A phenylalanine on one strand of the target, a phosphatidylglycerol/phosphatidylinositol transfer protein from Funneliformis, offers its ring to a nanobody. Around it lie other hydrophobic side chains, tyrosines, lysines and an aspartate.

Target sequence: MGTVYTYGSIIPPTKLQVTFSPEVPVAGQMDEVTISGKFTKDITENTELVVAFIDSNGAALADPTKLPACTGSGCSIKAGEQYTQTVEIQAPDSIPHSTDIFIVMGNSKTDVIGCAYVKL

Starting nanobody: QVKLQQSGGGLVQPGGSLRLSCAASESSLFVLGMGWYRQAPGNQRELVATIYSNGDIRYADSVKGRFTISRDNAKNTVYLQMNNLEPGDTAVYYCNLFALVDDFDLENYWGQGTQVTVSS

A model of the two together, with the target as the first chain:
Amino acid sequence: MGTVYTYGSIIPPTKLQVTFSPEVPVAGQMDEVTISGKFTKDITENTELVVAFIDSNGAALADPTKLPACTGSGCSIKAGEQYTQTVEIQAPDSIPHSTDIFIVMGNSKTDVIGCAYVKL
Amino acid sequence: QVKLQQSGGGLVQPGGSLRLSCAASESSLFVLGMGWYRQAPGNQRELVATIYSNGDIRYADSVKGRFTISRDNAKNTVYLQMNNLEPGDTAVYYCNLFALVDDFDLENYWGQGTQVTVSS
Repeated sequence: MGTVYTYGSIIPPTKLQVTFSPEVPVAGQMDEVTISGKFTKDITENTELVVAFIDSNGAALADPTKLPACTGSGCSIKAGEQYTQTVEIQAPDSIPHSTDIFIVMGNSKTDVIGCAYVKL
Repeated sequence: QVKLQQSGGGLVQPGGSLRLSCAASESSLFVLGMGWYRQAPGNQRELVATIYSNGDIRYADSVKGRFTISRDNAKNTVYLQMNNLEPGDTAVYYCNLFALVDDFDLENYWGQGTQVTVSS
């Protein structure tokens, strides 16, 4: 559930469906991440994906990877349509036990379309 | 800036129970997760429990079955119910809030800490 801690409504994001190839990211190597689902908001050329590896201390293992969620001139996937995108990310040089992977798709900190948390 | 106000904690005998609370001040953050970390003297800070925005919950193996994390969204508050406490649970417990901020960056916010002491 996405929560905005303000005087106002809380709009939860849709859960992203996420797979990795290799299935378990290998430290220091590129990994292909496939993100998919049907969402309640449009995905446009301004929509971003953020992928972060978080250690057991809550610290990022490397700078988060930020990528366009939708590429190409005039790119638009309408609400209710199937979205599927495969991106490449650089896995951190070290991936300790109990590392989590956090993935967010959205337009801004107040306009998040989806998120997922992957426990390794 | 969001502020995390912790309450609870204290001294308890082995086998006893305590409940920790953490209230987040109102802010324009997209909260990705809230939880608890702990740090005993001479040790690194470690995850205890996290409740993610999508409702998923993660516990450290050492506390599974004894600790329960919960959330009251109306009060912007998370709770940690700690049962069957052991001397090894002695630590300073820190509330954590993991959030999306400007430019799609990820930040952690920390409470002031509360001492939990389980006497042997």

That ring is the target's Phe102, and the starting binder meets it with Leu32 from CDR1 and with Phe98 and Leu106 from CDR3. Numbering is sequential along each chain and follows no antibody scheme. Every structure and binding outcome here is predicted, and none is measured. Each round swaps residues in the running best, initially the starting nanobody, and is judged against it.

## Round 1: N54D

Q: What does N54D, in CDR2, do?

A: Predicted affinity rises sharply, and the swap is carried forward. Asp54 lies against the target's Tyr117, as the asparagine did. Elsewhere, the binder's Asp56 gains a salt bridge to the target's Lys119, and its Phe104 reaches the target's Leu49 and Met105. Extra negative charge may suit this lysine-bearing part of the site.

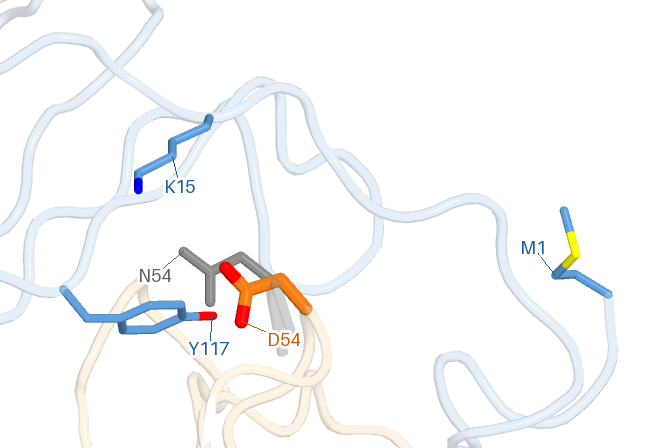
N54D beside the target's Lys15 and Tyr117, with the old side chain gray, the new one orange and target residues blue. In every panel, a dashed line is a polar contact in that particular model; the discussion ignores those that don't recur across predictions.

## Round 2: L100T and L106F

Q: How does CDR3 take L100T together with L106F?

A: The variant is much less likely to bind, by the model, and is dropped. Leu100 rested against the target's Lys109, which threonine only grazes. Phe106 keeps the leucine's contacts with the target's Val50 and Pro64 and adds Ala52 and Phe102. However, backbone hydrogen bonds to the target's Lys109 and Ser56 vanish elsewhere, so the larger ring may disturb the fit. Either swap could be responsible.

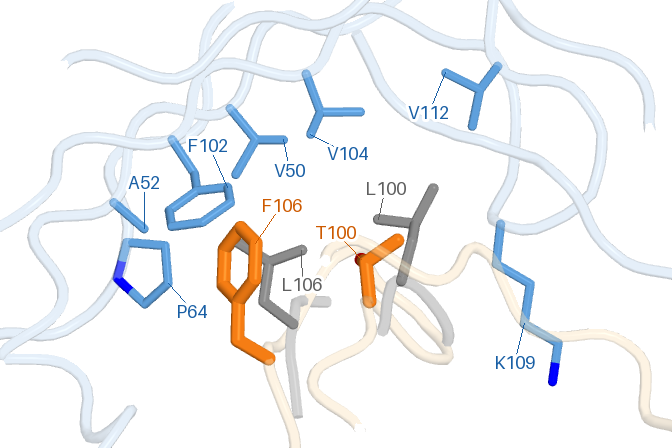
L100T and L106F with the target's Val50, Pro64, Phe102 and Lys109.

## Round 3: D105N

Q: What follows from D105N, which removes a charge from CDR3?

A: Predicted affinity holds steady, and the running best stays. The binder's Asp105 formed a salt bridge with the target's Lys66, and asparagine makes a hydrogen bond to the same lysine. A neutral polar partner seems to be enough here.

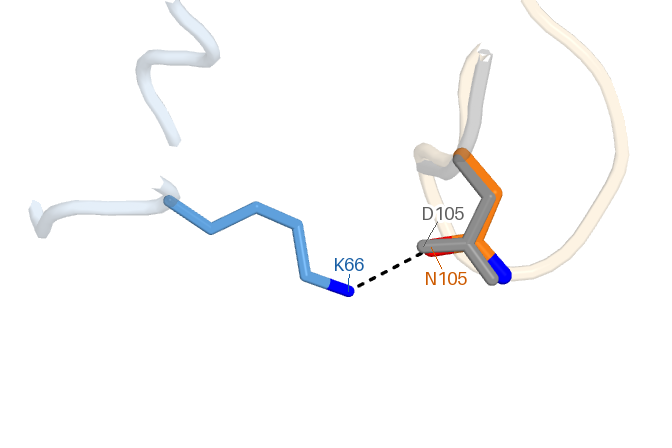
D105N next to the target's Lys66.

## Round 4: L29V and R58A

Q: What if L29V in CDR1 is paired with R58A in CDR2?

A: By the model, the variant is about as likely to bind, and it is not kept. Val29 lacks the backbone hydrogen bond that Leu29 made with the target's Tyr5. Ala58 gives up the arginine's salt bridge to the target's Asp100 and most of its contact with Lys119. The binder's Asp56 also loses its bridge to that lysine. These links appear dispensable in this variant.

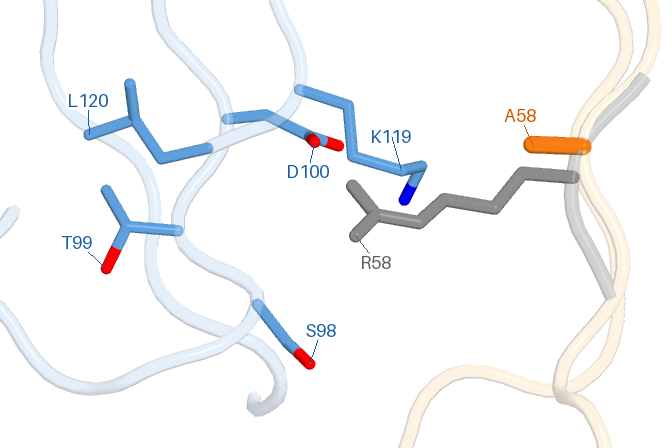
R58A near the target's Ser98, Asp100 and Lys119.

## Round 5: D102E and F104S

Q: Where do D102E and F104S, both in CDR3, lead?

A: Predicted affinity falls steeply, and both are discarded. The model cannot place this binder reliably, so only the old contacts are informative. Asp102 paired with the target's Lys109, while Phe104 covered a broad target patch including Val50, Val104 and Gly106. Serine is probably too small and polar to cover it, though the swaps are not tested separately.

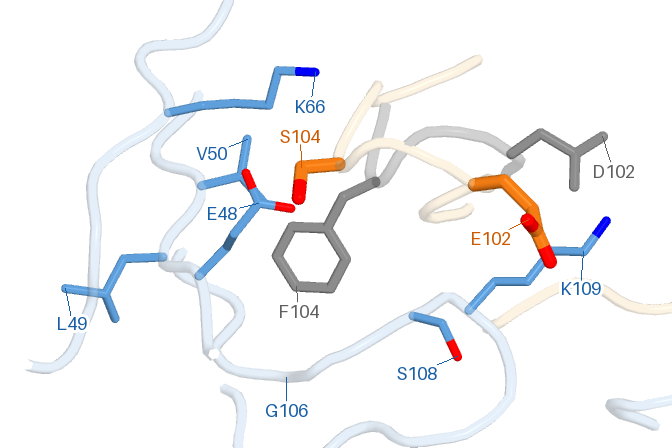
F104S and D102E laid onto the earlier design's pose, near the target's Val50, Gly106 and Lys109.

## Round 6: L100A and F104H

Q: How does the binder fare with L100A and F104H in CDR3?

A: It is far less likely to bind, by the model, and the running best stands. Again no dependable complex emerges. Alanine removes most of the side chain that leaned on the target's Lys109, and histidine offers a smaller, more polar ring to the patch around the target's Val50. Lost hydrophobic contact at either position could explain the result.

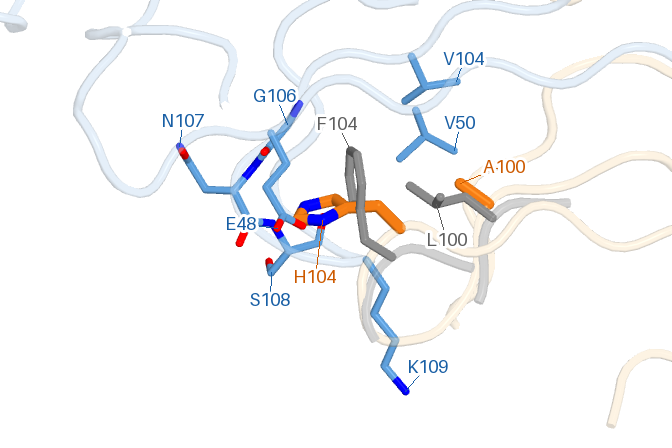
F104H and L100A with the target's Val50, Gly106 and Lys109.

## Round 7: D56N

Q: What does D56N, which removes a charge from CDR2, change?

A: There is a large fall in predicted affinity, so Asp56 stays. Its salt bridge with the target's Lys119 disappears, and asparagine merely brushes the target's Tyr117. CDR1 also loses backbone hydrogen bonds to the target's Tyr5 and Lys109. Round 4 lost the same bridge without cost, so the negative charge in this region may matter more than that particular pairing.

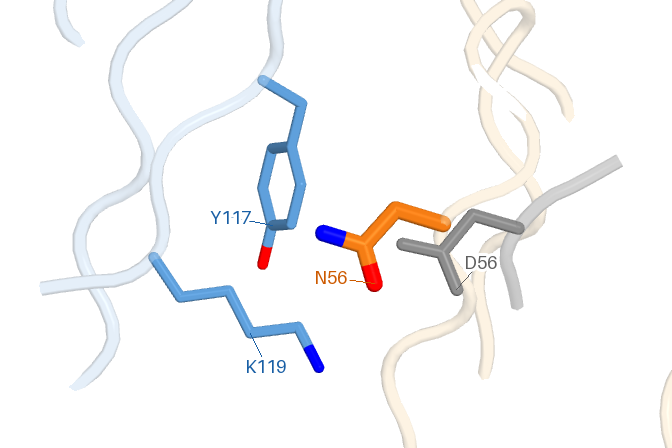
D56N beside the target's Tyr117 and Lys119.

## Round 8: F104M and N108I

Q: What comes of F104M with N108I in CDR3?

A: The variant is more likely to bind, by the model, and becomes the running best. Met104 covers less than the ring did but still meets the target's Val50 and the stretch from Gly106 to Ser108. Ile108 trades a hydrogen bond with the backbone of the target's Gly58 for contact with Ala59 and Ala60. Both side chains plausibly suit these largely nonpolar surfaces, and neither can take sole credit. The gain comes despite the loss of the same CDR1 backbone bonds as in round 7.

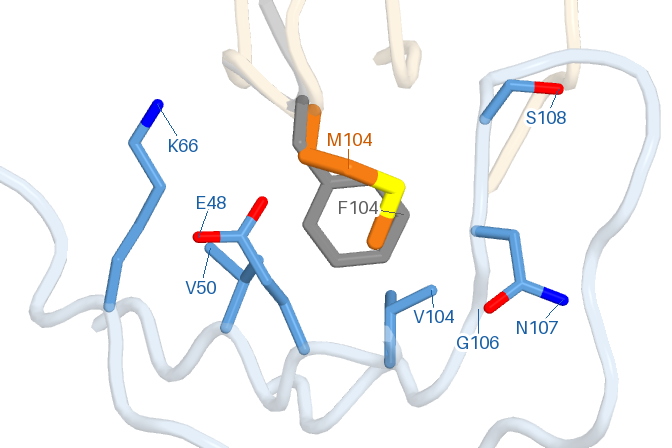
F104M among the target's Val50, Gly106, Asn107 and Ser108.

## Round 9: D56E

Q: What happens when D56E lengthens an acidic side chain in CDR2?

A: Predicted affinity is essentially unchanged, and the aspartate is retained. Glutamate makes the same hydrogen bond to the target's Tyr117 and the same salt bridge to Lys119. Read with round 7, this suggests that the position needs negative charge and tolerates either length.

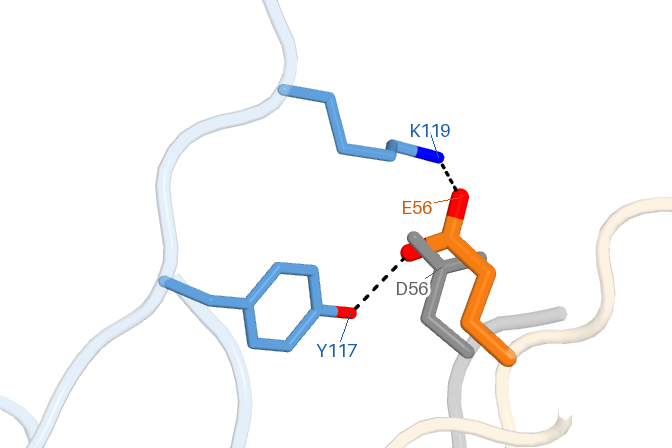
D56E with the target's Tyr117 and Lys119.

## Round 10: L106Y and I108W

Q: How do the aromatic swaps L106Y and I108W play out in CDR3?

A: Predicted affinity falls a long way, and neither is kept. Tyr106 adds contacts with the target's Ala52, Phe102 and Val104, and a hydrogen bond to the backbone of Val50. Trp108 leaves the target's Ala59 and reaches Ile54. But the binder shifts, and its Tyr52 loses contact with the target's Asp100 and Lys119. As in round 2, added bulk may gain local contacts at the expense of the overall fit.

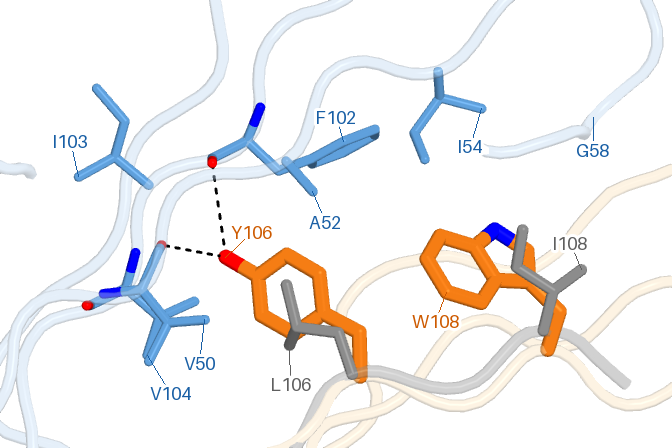
L106Y and I108W near the target's Val50, Ala52, Ile54 and Phe102.

## Round 11: G33K and S53G

Q: What is the effect of G33K in CDR1 with S53G in CDR2?

A: Predicted affinity rises, and both swaps join the running best. Gly33 had no lasting contact, whereas lysine lays its chain against the target's Phe102 and forms a salt bridge with Asp100. Position 53 only skims the target's N-terminal region, before and after. Filling the space beside the ring is an appealing explanation, but the glycine's share is unknown.

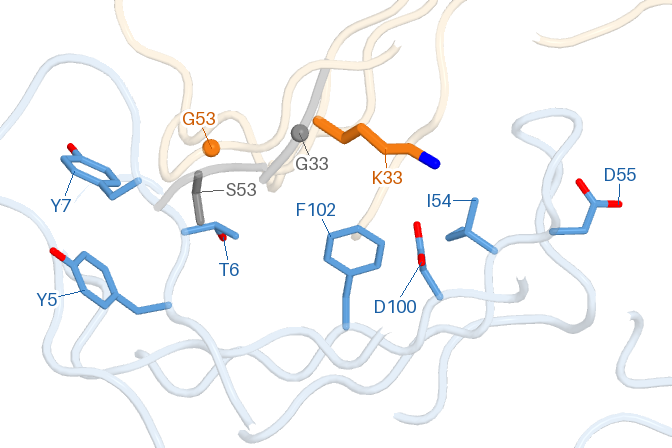
G33K and S53G with the target's Thr6, Tyr7, Asp100 and Phe102.

## Round 12: K33L and L100V

Q: What about K33L in CDR1 together with L100V in CDR3?

A: The model finds binding about equally likely, so the running best is unchanged. Leu33 keeps contact with the target's Phe102 but cannot form the bridge to Asp100. Val100 still touches the target's Lys109. Unless the swaps offset each other, covering the ring seems to matter more at position 33 than carrying a charge.

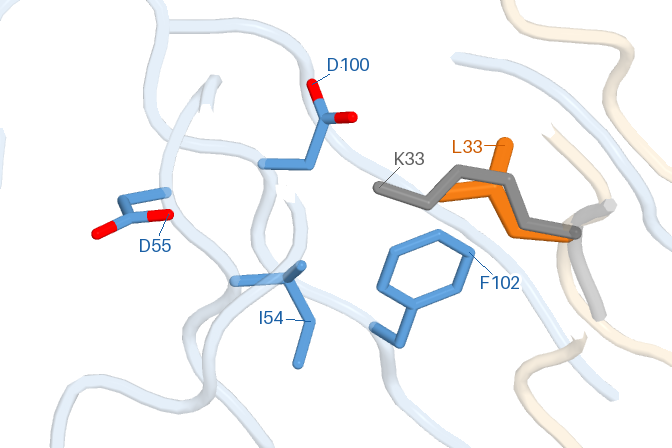
K33L near the target's Asp100 and Phe102.

## Round 13: D102W and M104N

Q: What do D102W and M104N bring to CDR3?

A: They make binding much less likely, by the model, and are left behind. Tryptophan loses the aspartate's salt bridge to the target's Lys109 and hardly touches it. Asn104 hydrogen bonds to the target's Glu48 and the backbone of Gly106 and Ser108, but leaves Val50. Polar bonds may be a poor substitute for hydrophobic cover here, although the tryptophan could also be at fault.

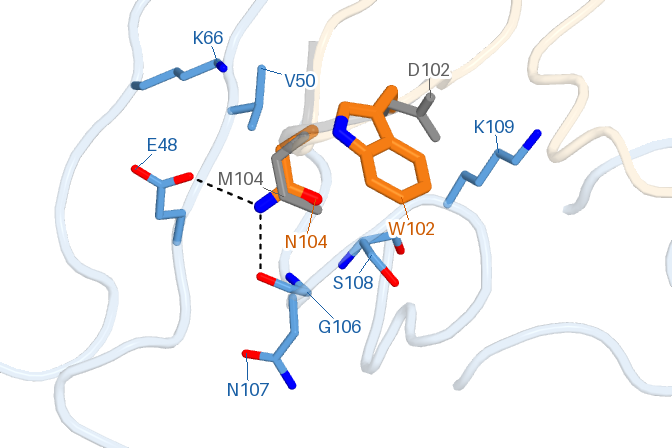
M104N and D102W with the target's Glu48, Val50, Ser108 and Lys109.

## Round 14: L100I

Q: How does L100I, which moves a side-chain branch in CDR3, turn out?

A: Predicted affinity falls, and leucine stays. Isoleucine maintains contact with the target's Lys109 and adds Val104, so the contacts do not explain the decline. Branching near the backbone is no simple answer either, since valine was tolerated alongside K33L.

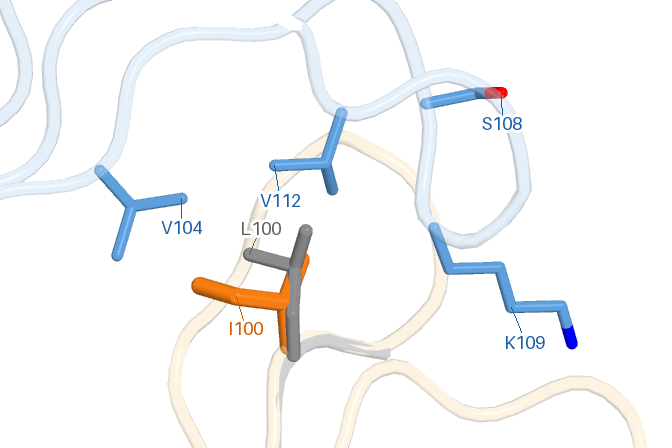
L100I beside the target's Val104 and Lys109.

## Round 15: R58K

Q: What results from R58K, an exchange of basic residues in CDR2?

A: Predicted affinity stays level, and the swap is not adopted. Arginine bridged to the target's Asp100 but also sat near the like charge of Lys119. Lysine does neither and only grazes the target's Ser98. The lost attraction and lost repulsion may cancel, which would also fit the alanine of round 4.

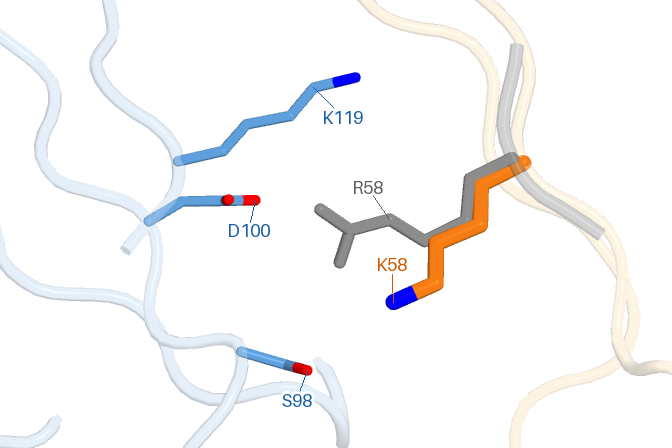
R58K near the target's Ser98, Asp100 and Lys119.

## Round 16: F30I and I108K

Q: How does the design respond to F30I in CDR1 and I108K in CDR3?

A: By the model it is far less likely to bind, and the pair is rejected. Phe30 nestled among the target's Tyr7, Pro13, Val112 and Cys115, and isoleucine abandons that group. Lys108 has little of the isoleucine's hold on the target's Ala59 and Ala60. The binder's framework residues Tyr37 and Trp110 also lose contact with the target's Gly58. Hydrophobic contact is lost at both swapped positions, and either loss might account for the fall.

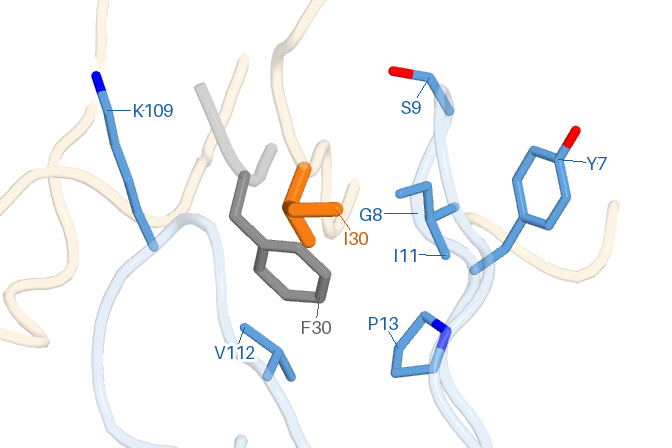
F30I with the target's Tyr7, Pro13 and Val112.

## Round 17: D102E and D103G

Q: What do the neighboring CDR3 swaps D102E and D103G do?

A: Predicted affinity hardly moves, and the running best remains. Glu102 loses the salt bridge to the target's Lys109. The backbone at position 103 exchanges its hydrogen bond with the target's Lys66 for one with Lys109, and the binder's Val101 bonds to that residue too. These backbone links may compensate. Tolerance of D102E here points toward F104S as the problem in round 5, though the surrounding sequence differs.

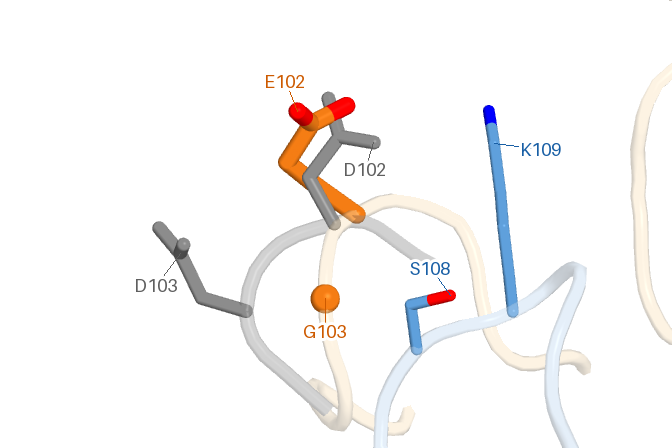
D103G and D102E next to the target's Ser108 and Lys109.

## Round 18: F30L and F98G

Q: What follows when F30L in CDR1 is combined with F98G in CDR3?

A: Predicted affinity falls heavily, and neither swap is kept. The model settles on no trustworthy placement. Leucine replaces the ring that sat among the target's Tyr7, Pro13, Val112 and Cys115, while glycine removes the one against the target's Ile54 and Phe102. Both rings plausibly anchor the binder, but their contributions cannot be separated.

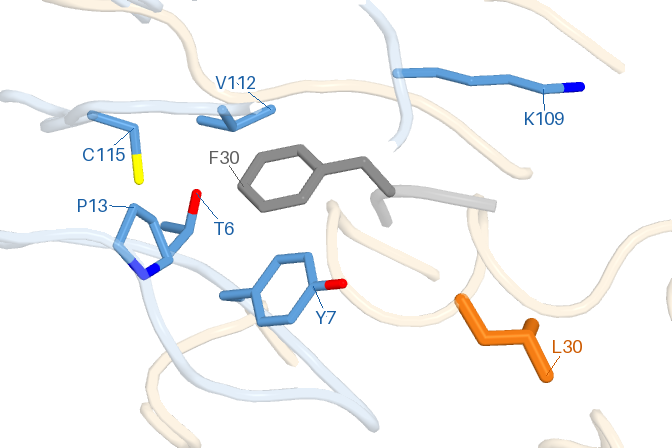
F30L laid onto the earlier design's pose, near the target's Tyr7, Pro13, Val112 and Cys115.

## What this target wants

The overall best is the design from round 11, carrying G33K, S53G, N54D, F104M and N108I. Its interface is confidently modelled, and its predicted affinity is far above that of the start.

Final nanobody: QVKLQQSGGGLVQPGGSLRLSCAASESSLFVLKMGWYRQAPGNQRELVATIYGDGDIRYADSVKGRFTISRDNAKNTVYLQMNNLEPGDTAVYYCNLFALVDDMDLEIYWGQGTQVTVSS

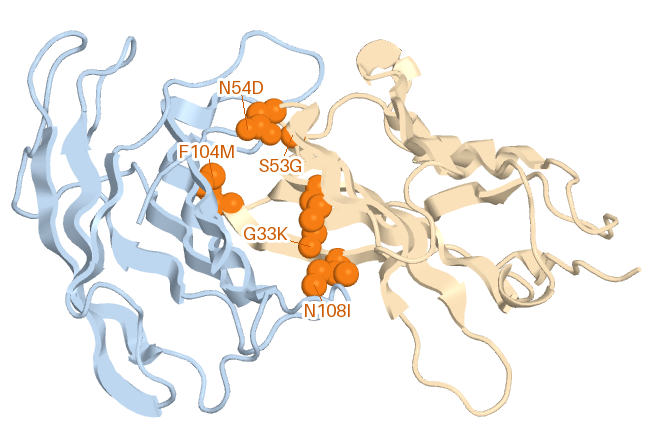
The final complex, with the target pale blue, the binder pale orange and side chains that differ from the start as orange spheres.

The predictions favor hydrophobic cover for the target's Phe102, supplied by the binder's Leu32, Tyr52 and Phe98 and by lysine or leucine at position 33. They also favor keeping the binder's Phe30 by the target's Pro13 and Val112, methionine or phenylalanine at 104 and leucine at 106 over the target's Val50, and isoleucine at 108 against the target's Ala59 and Ala60. Most of these preferences come from paired swaps and are tentative. Leucine is the safest choice at binder position 100.

The clearest single-swap evidence favors negative charge in CDR2 near the target's Tyr117 and Lys119, with aspartate at 54 and either acidic residue at 56. The salt bridges from binder positions 58, 102 and 105 appear replaceable.

The predictions argue against neutralizing binder position 56, placing isoleucine at 100 or making 104 small or polar. They also discourage stripping the rings from 30 and 98, crowding 106 and 108 with aromatics, or putting lysine at 108.